The binder covered a largely hydrophobic stretch of β-strand, together with nearby loops and part of a helix, on a putative restriction endonuclease domain-containing protein from Actinomycetota.

Target sequence: MIAVPERLLTLGEWDALPKGGSHRCELVGGVPLVVPRPAPIHQRVAYRLTGLLEAHLPEEFAAFGDVEVVVNPVHPATLRAPDVVVVPSRPTDEYPARFSADEVLLAVEIVSPGTGRTDRVTKPAEYADAGIPHYWLVDLDAPASLDAFTLVDGDYEHVAGGSGKVRVLSPFTITVDLAELIRN

Starting 68-residue minibinder: MDFFEALVNSESYKEYKKEFLEGKYPDDQLFPFELPNGIIVSVEMGEIIKNEEEYKDDIDEAYELLNQ

Co-folded model of the target and the binder:
């Protein structure tokens, strides 16, 4: 059993750290977690999925890649940077440096081959506890797949999924063609 | 100072790496390490052990960010 670290960062201490590169760390229960730089294919999928979401979202919502979300503000706090988030749209100069989980309509995690317990178990549980209504898991293991979940009574229920073309009806209707996300 | 090199040559890292390769830990087991300023940082064992060379820049960047 690995010992719990004795010193936990407060949210204020986290906020006082220099910007730039900061999305390379998440704050998990007051402990910075180094997050690996994503591979090119992961970045391609994030870009294309963000664009696809922007094309289908109502104008009241916007999609962003790799922005911080305060998942649990209660010390010791947890902040994650989901691969894609959907939040309420704002005038360009009014976006905060990070979002509160109660503003997030959808969080998306993209999992590279051979990993993913954090994305399949830990993060969904955290996002559900934070009340994020929708969660998508995109798995790049061949064949690439998407699983969509909707929060019902405190737990994520699977509502759509598969490989190839995946049709999701909530929070809005969209067909995600996984081949188009990964193609050269 | 090349912090990544110091980390991977440390006795604690070598011991955890040996145990991880023996199958004693899941990939997402957190490995904590202390920066010179006393801040504790973590990584997932599978990420760092399987991808040491690729992870070097991420670790050094985390050091520069957090060890103010």
């Amino acid at each position: 059993m690995i010992a719990v670290p004795e010193r936990l960062l407060t949210l204020g201490e986290w906020d006082a750290l220099p910007k730039g590169g900061s999305h390379r760390c998440e704050l998990v229960g007051g402990v910075p977690l180094v997050v690996p730089r994503p591979a090119p294919i992961h970045q391609r999928v994030a870009y294309r999925l963000t664009g696809l979401l922007e094309a289908h979202l109502p104008e009241e919502f916007a999609a962003f890649g790799d922005v911080e979300v305060v998942v649990n503000p209660v010390h010791p706090a947890t902040l994650r940077a989901p691969d894609v988030v959907v939040v309420p749209s704002r005038p360009t100069d009014e976006y905060p440096a990070r979002f509160s989980a109660d503003e997030v309509l959808l969080a998306v995690e993209i999992v590279s081959p051979g990993t993913g317990r954090t994305d399949r178990v830990t993060k969904p549980a955290e996002y559900a506890d934070a009340g994020i209504p929708h969660y998508w898991l995109v798995d790049l293991d061949a064949p690439a797949s998407l699983d969509a979940f909707t929060l019902v009574d405190g737990d994520y229920e699977h509502v759509a999924g598969g490989s190839g073309k995946v049709r999701v009806l909530s929070p809005f209707t969209i067909t995600v063609d996984l081949a188009e996300l990964i193609r050269n | 100072m090349d912090f990544f090199e110091a980390l991977v040559n440390s006795e604690s890292y070598k011991e955890y790496k040996k145990e991880f390769l023996e199958g004693k830990y899941p990939d997402d087991q957190l490995f904590p390490f202390e920066l010179p300023n006393g801040i504790i940082v973590s990584v997932e064992m599978g990420e760092i052990i399987k991808n040491e060379e690729e992870y070097k820049d991420d670790i050094d960047e985390a050091y520069e960010l957090l060890n103010q």

In the starting model, the binder's second strand paired with the target through backbone hydrogen bonds from Ser42 to target Pro32 and Val34. Its fourth helix lay across target Leu17, Pro18, Val34 and Pro36, and its acidic side chains met target Arg37 and Arg117. All structures and outcomes here were computed, and none was measured.

## Mutant 1

The edit p.Asp58Lys was predicted to diminish binding sharply. In the binder's fourth helix, Asp58 had formed a salt bridge with target Arg37 and a hydrogen bond to its backbone. The mutant could not be placed reliably, plausibly because lysine set one positive charge against another.

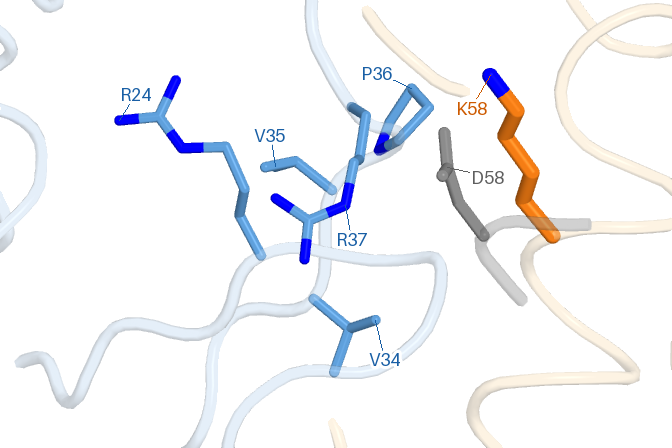
The p.Asp58Lys site, with the old side chain in gray, the new one in orange and target residues, including Arg24 and Arg37, in blue. Only one of the repeated predictions is pictured each time, with dashes for its possible hydrogen bonds; the discussion ignores those that don't recur across predictions.

## Mutant 2

With p.Val43Asp, the binder scored far below the starting design. Val43, in the second strand, had rested against target Val34. No dependable binding mode emerged, suggesting that a charge was too costly to bury in this nonpolar contact.

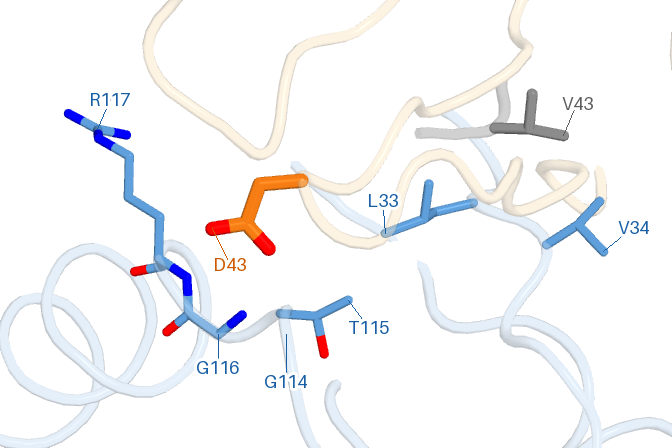
The p.Val43Asp mutant laid onto the earlier pose, near target Leu33, Val34 and Arg117.

## Mutant 3

Predicted affinity was lower for p.Tyr55Leu. Tyr55, in the fourth helix, had covered target Val34 and Pro36 and hydrogen-bonded to the Val34 backbone. Leucine offered neither ring nor hydroxyl, and the uncertain model could not show which loss mattered.

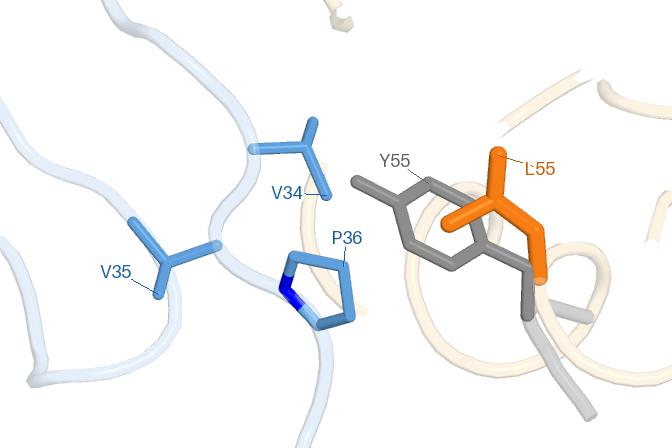
The p.Tyr55Leu site beside target Val34, Val35 and Pro36.

## Mutant 4

The edit p.Ala62Trp was expected to hurt. Alanine in the fourth helix had touched target Val34, whereas tryptophan also reached Trp14, Leu17, Cys25 and Pro32 and hydrogen-bonded to the Pro18 backbone. The pose shifted, however. New contacts formed elsewhere, but binder Asp28 lost its salt bridge to target Arg117, and binder Glu44 its hydrogen bond to target Thr118. The bulky ring probably gained local packing at the expense of the overall fit.

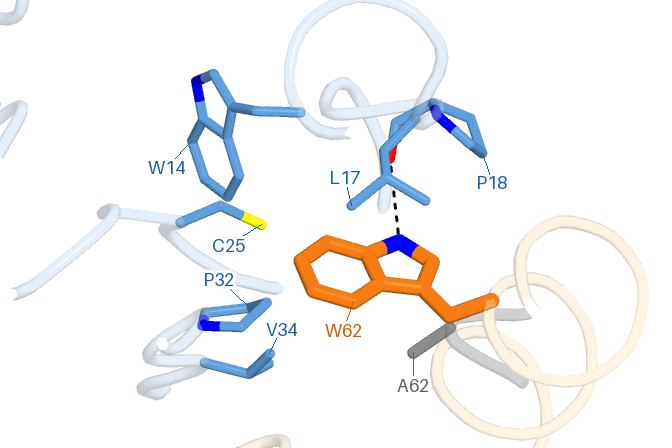
The p.Ala62Trp site, with the old binder laid onto the new pose, near target Trp14, Leu17 and Val34.

## Mutant 5

The p.Asp58Met mutant scored below the starting design. Methionine lay against target His23, Val34, Val35 and Pro36 but gave up both polar links to Arg37. The added packing apparently did not replace the charge pair.

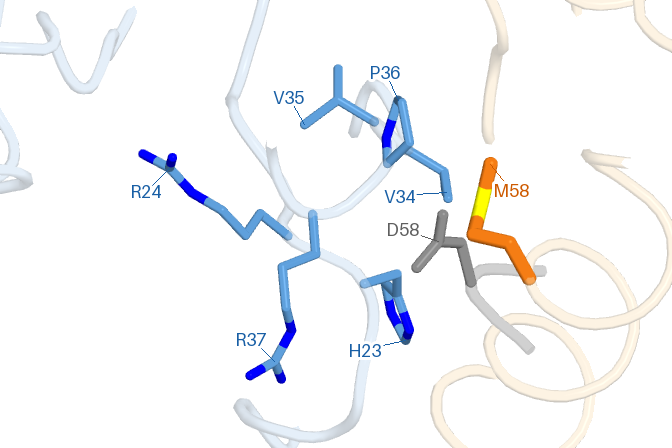
The p.Asp58Met site among target His23, Val34, Pro36 and Arg37.

## Mutant 6

The edit p.Glu61Arg was predicted to be severely damaging. Glu61, one helical turn from binder Asp58, had also formed a salt bridge with target Arg37. The charge reversal left no convincing complex, consistent with repulsion between the arginines.

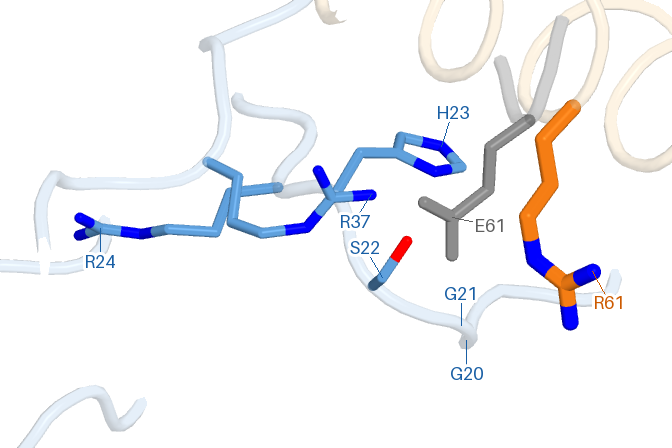
The p.Glu61Arg site with target Ser22, His23 and Arg37.

## Mutant 7

Predicted affinity was much lower with p.Leu30Tyr + p.Leu66Thr. Leu30, in the first strand, had only grazed target Leu33, while Leu66, in the fourth helix, had sat against target Leu17 and Pro32. The mutant's placement was unreliable, and either the larger tyrosine or the smaller, polar threonine could have been responsible.

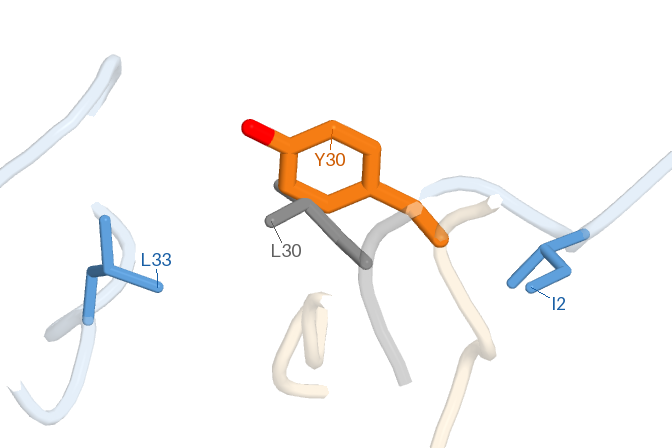
The p.Leu30Tyr edit, laid onto the earlier pose, near target Ile2 and Leu33.

## Mutant 8

The binder carrying p.Gln68Val scored far below the starting design. Its terminal glutamine had leaned on target Pro18. No trustworthy pose resulted, and that modest contact did not explain so large a drop.

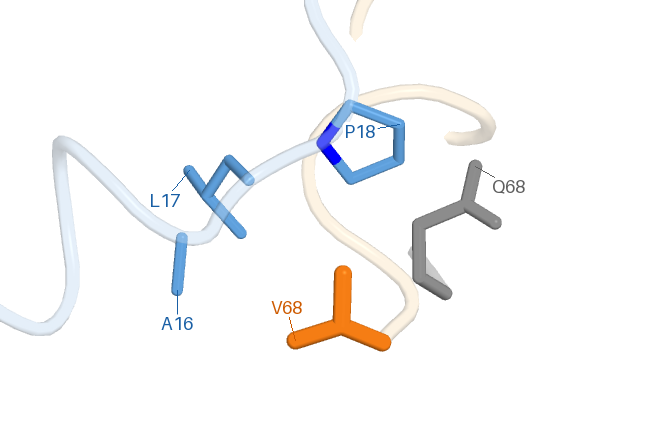
The p.Gln68Val site near target Ala16, Leu17 and Pro18.

## Mutant 9

Together, p.Ile39Glu + p.Ile40Tyr were expected to hurt badly. These second-strand isoleucines had contacted target Leu9 and Pro5, respectively, and the mutant found no well-defined position. A carboxylate beside leucine seemed a poor match, although the tyrosine's share could not be separated.

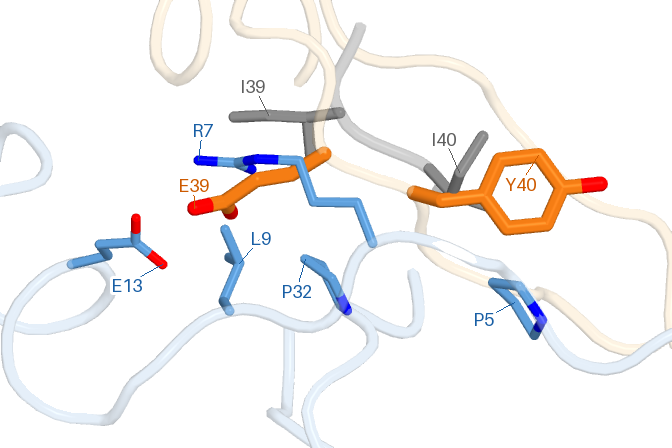
The p.Ile39Glu + p.Ile40Tyr mutant laid onto the earlier pose, near target Pro5, Arg7 and Leu9.

## Mutant 10

The edit p.Ile39Leu was predicted to boost binding, and this mutant became the current lead. Leucine kept the contact with target Leu9 and added Leu17. Elsewhere, binder Leu30, Glu44 and Leu65 gained packing against target Val28, Thr118 and Lys19, respectively. Moving the side-chain branch outward may have let the same hydrophobic volume fit better.

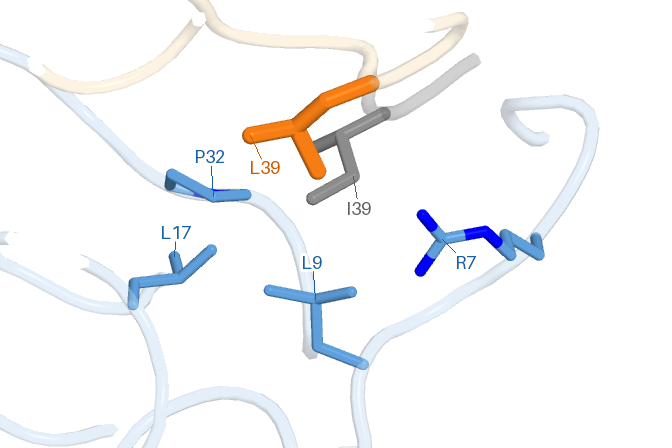
The p.Ile39Leu site with target Arg7, Leu9, Leu17 and Pro32.

## Mutant 11

The pair p.Leu30Tyr + p.Leu66Val scored far below the current lead. Binder Leu30 had been touching target Val28 and Leu33, and binder Leu66 target Leu17. As in mutant 7, the complex was poorly defined. Both mutants combined Tyr30 with a shorter, β-branched residue at 66, so the cause remained unresolved.

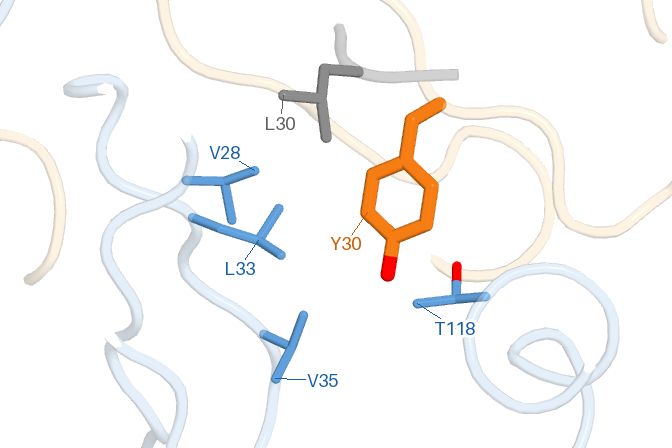
The p.Leu30Tyr site beside target Val28, Leu33 and Val35.

## Mutant 12

A steep fall in predicted affinity followed p.Asn51Met. Asn51, in a binder loop, had made no consistent contact with the target, and the mutant could not be positioned with confidence. Contacts offered no explanation, though the loop's shape may have depended on asparagine.

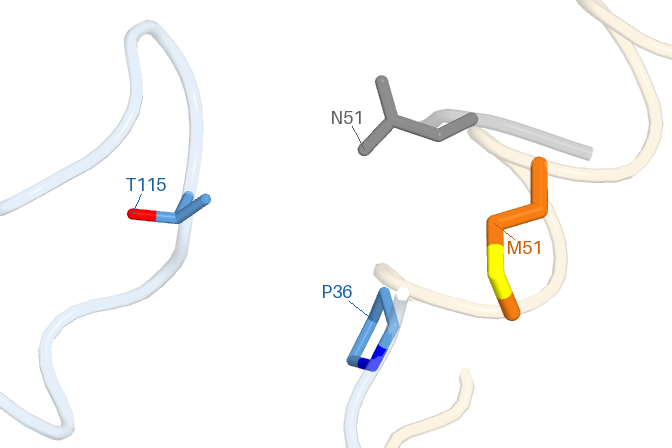
The p.Asn51Met site with target Pro36 and Thr115.

## Mutant 13

The edit p.Glu61Asn was predicted to diminish binding. The shorter, neutral amide only brushed target Arg37, where glutamate had formed a salt bridge. Binder Leu30, Leu39 and Ala62 also lost contact with target Leu33, Leu17 and His23, respectively. Taken with mutant 6, this suggested a preference for an acid at position 61.

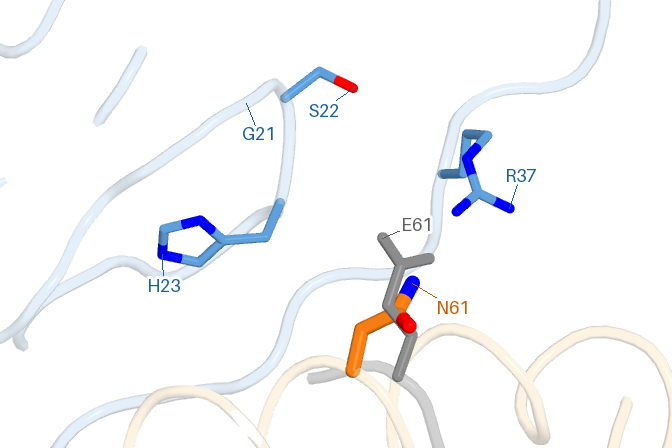
The p.Glu61Asn site near target Ser22, His23 and Arg37.

## Mutant 14

The combination p.Glu47Asp + p.Tyr63Phe was predicted to be advantageous, and both edits joined Leu39 in the current lead. In the third helix, residue 47 moved its contact from target Thr115 to Pro36. In the fourth, residue 63 shed its hydroxyl and stayed against target Val34, while binder Tyr55 regained a hydrogen bond to the Val34 backbone that the preceding lead had lacked. The fit along this strand may have improved, but neither edit was tested alone.

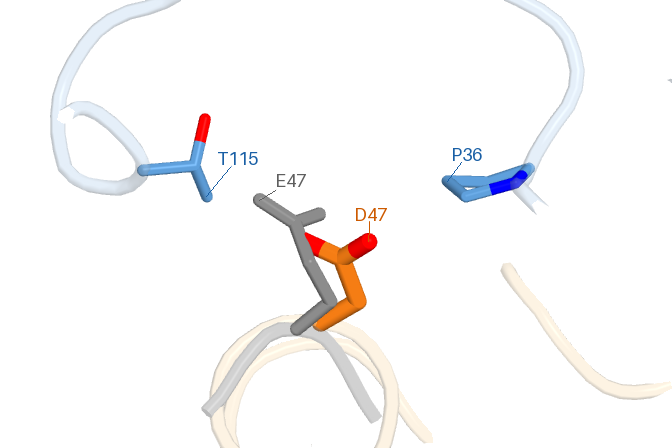
The p.Glu47Asp site with target Pro36 and Thr115.

## Mutant 15

With p.Val41Met, predicted affinity was far lower. This second-strand position kept its contact with target Pro32 and added Val34, but binder Leu39 came away from target Leu17, and binder Leu65 from target Gly20. The longer side chain may have wedged neighboring surfaces apart.

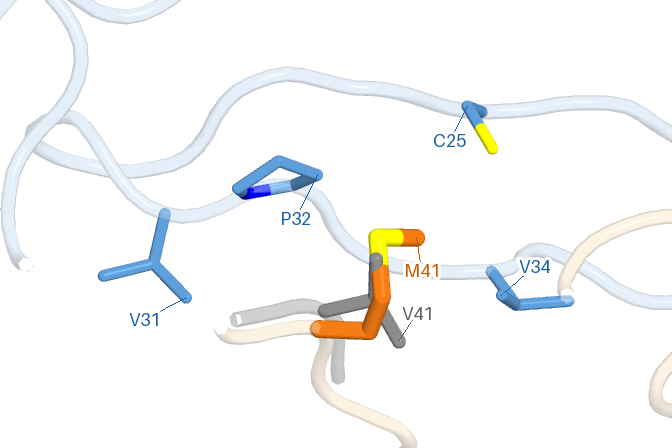
The p.Val41Met site among target Cys25, Pro32 and Val34.

## Mutant 16

The edits p.Phe63Ile + p.Gln68Val were predicted to be highly damaging. Ile63 scarcely reached target Val34, whereas Val68 preserved the contact with target Pro18. Binder Asp58 gained a salt bridge to target Arg24, but binder Tyr55 lost its hydrogen bond and Ala62 its packing against target His23. Losing the ring was a plausible cost, yet p.Gln68Val had already scored poorly alone.

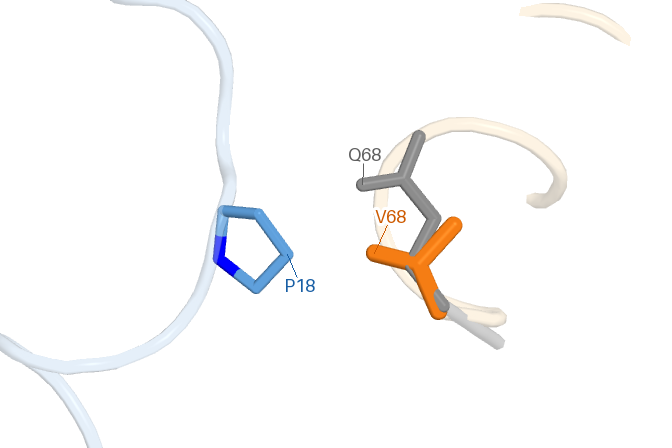
The p.Gln68Val site beside target Pro18.

## Mutant 17

The p.Asp28Leu + p.Leu39Val mutant scored far below the current lead. Asp28, in a binder loop, had contacted target Thr118 and hydrogen-bonded to Thr122, a bond that leucine's side chain could not make. Leu28 only skimmed Thr118. Val39 fell short of target Leu17 and hardly met Arg7 and Leu9, and binder Leu30, Glu44 and Asp47 also lost packing. Either edit could have loosened the interface.

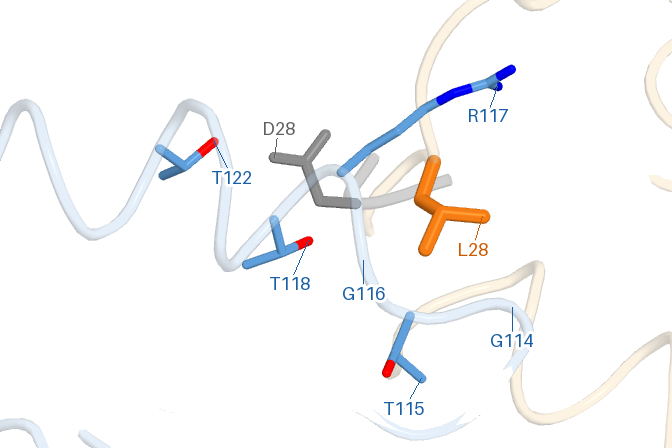
The p.Asp28Leu site near target Arg117, Thr118 and Thr122.

## Mutant 18

The edit p.Tyr55Phe was expected to help and was kept. Phenylalanine gave up the hydrogen bond to the target Val34 backbone but packed against that residue as well as Val35 and Pro36. Since leucine had scored lower here in the starting design, the aromatic ring appeared to matter more than the hydroxyl.

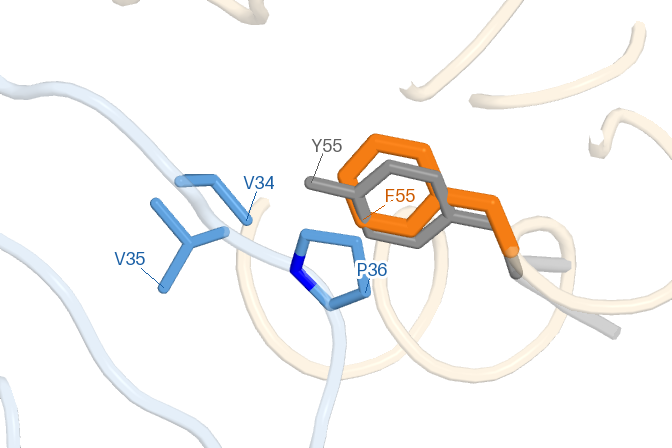
The p.Tyr55Phe site with target Val34, Val35 and Pro36.

## The final design and the target's preferences

Mutant 18 was the best design overall. It carried p.Ile39Leu + p.Glu47Asp + p.Tyr55Phe + p.Tyr63Phe, had a confidently modelled interface and scored far above the start.

Final sequence: MDFFEALVNSESYKEYKKEFLEGKYPDDQLFPFELPNGLIVSVEMGDIIKNEEEFKDDIDEAFELLNQ

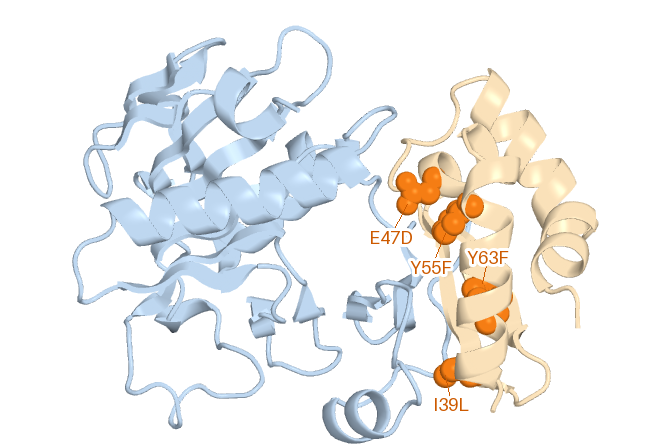
The final complex, with the target in pale blue, the binder in pale orange and side chains that differ from the start as orange spheres.

The predictions favored a binder that paired its backbone at Ser42 with target Pro32 and Val34 and surrounded that strand with closely fitted nonpolar side chains. On the binder, that meant valines at 41 and 43, a small alanine at 62 and aromatic rings at 55 and probably 63. Leucine at 39 best spanned target Leu9 and Leu17. Binder Leu30, Asp47 and Leu66 also contacted the target, though these positions were changed only in paired edits.

Around this core, the predictions favored acids at binder 58 and 61 facing target Arg37. The final model also placed binder Asp28 against target Arg117 and Thr122, Glu34 against target Arg7 and Glu44 against target Thr118. The changes to avoid were neutralizing or reversing the charges near Arg37, putting a charge into the hydrophobic strand contacts, and enlarging binder 41 or 62, even when that added contacts. Methionine at 51 and valine at 68 were also disfavored, for reasons the contacts left open.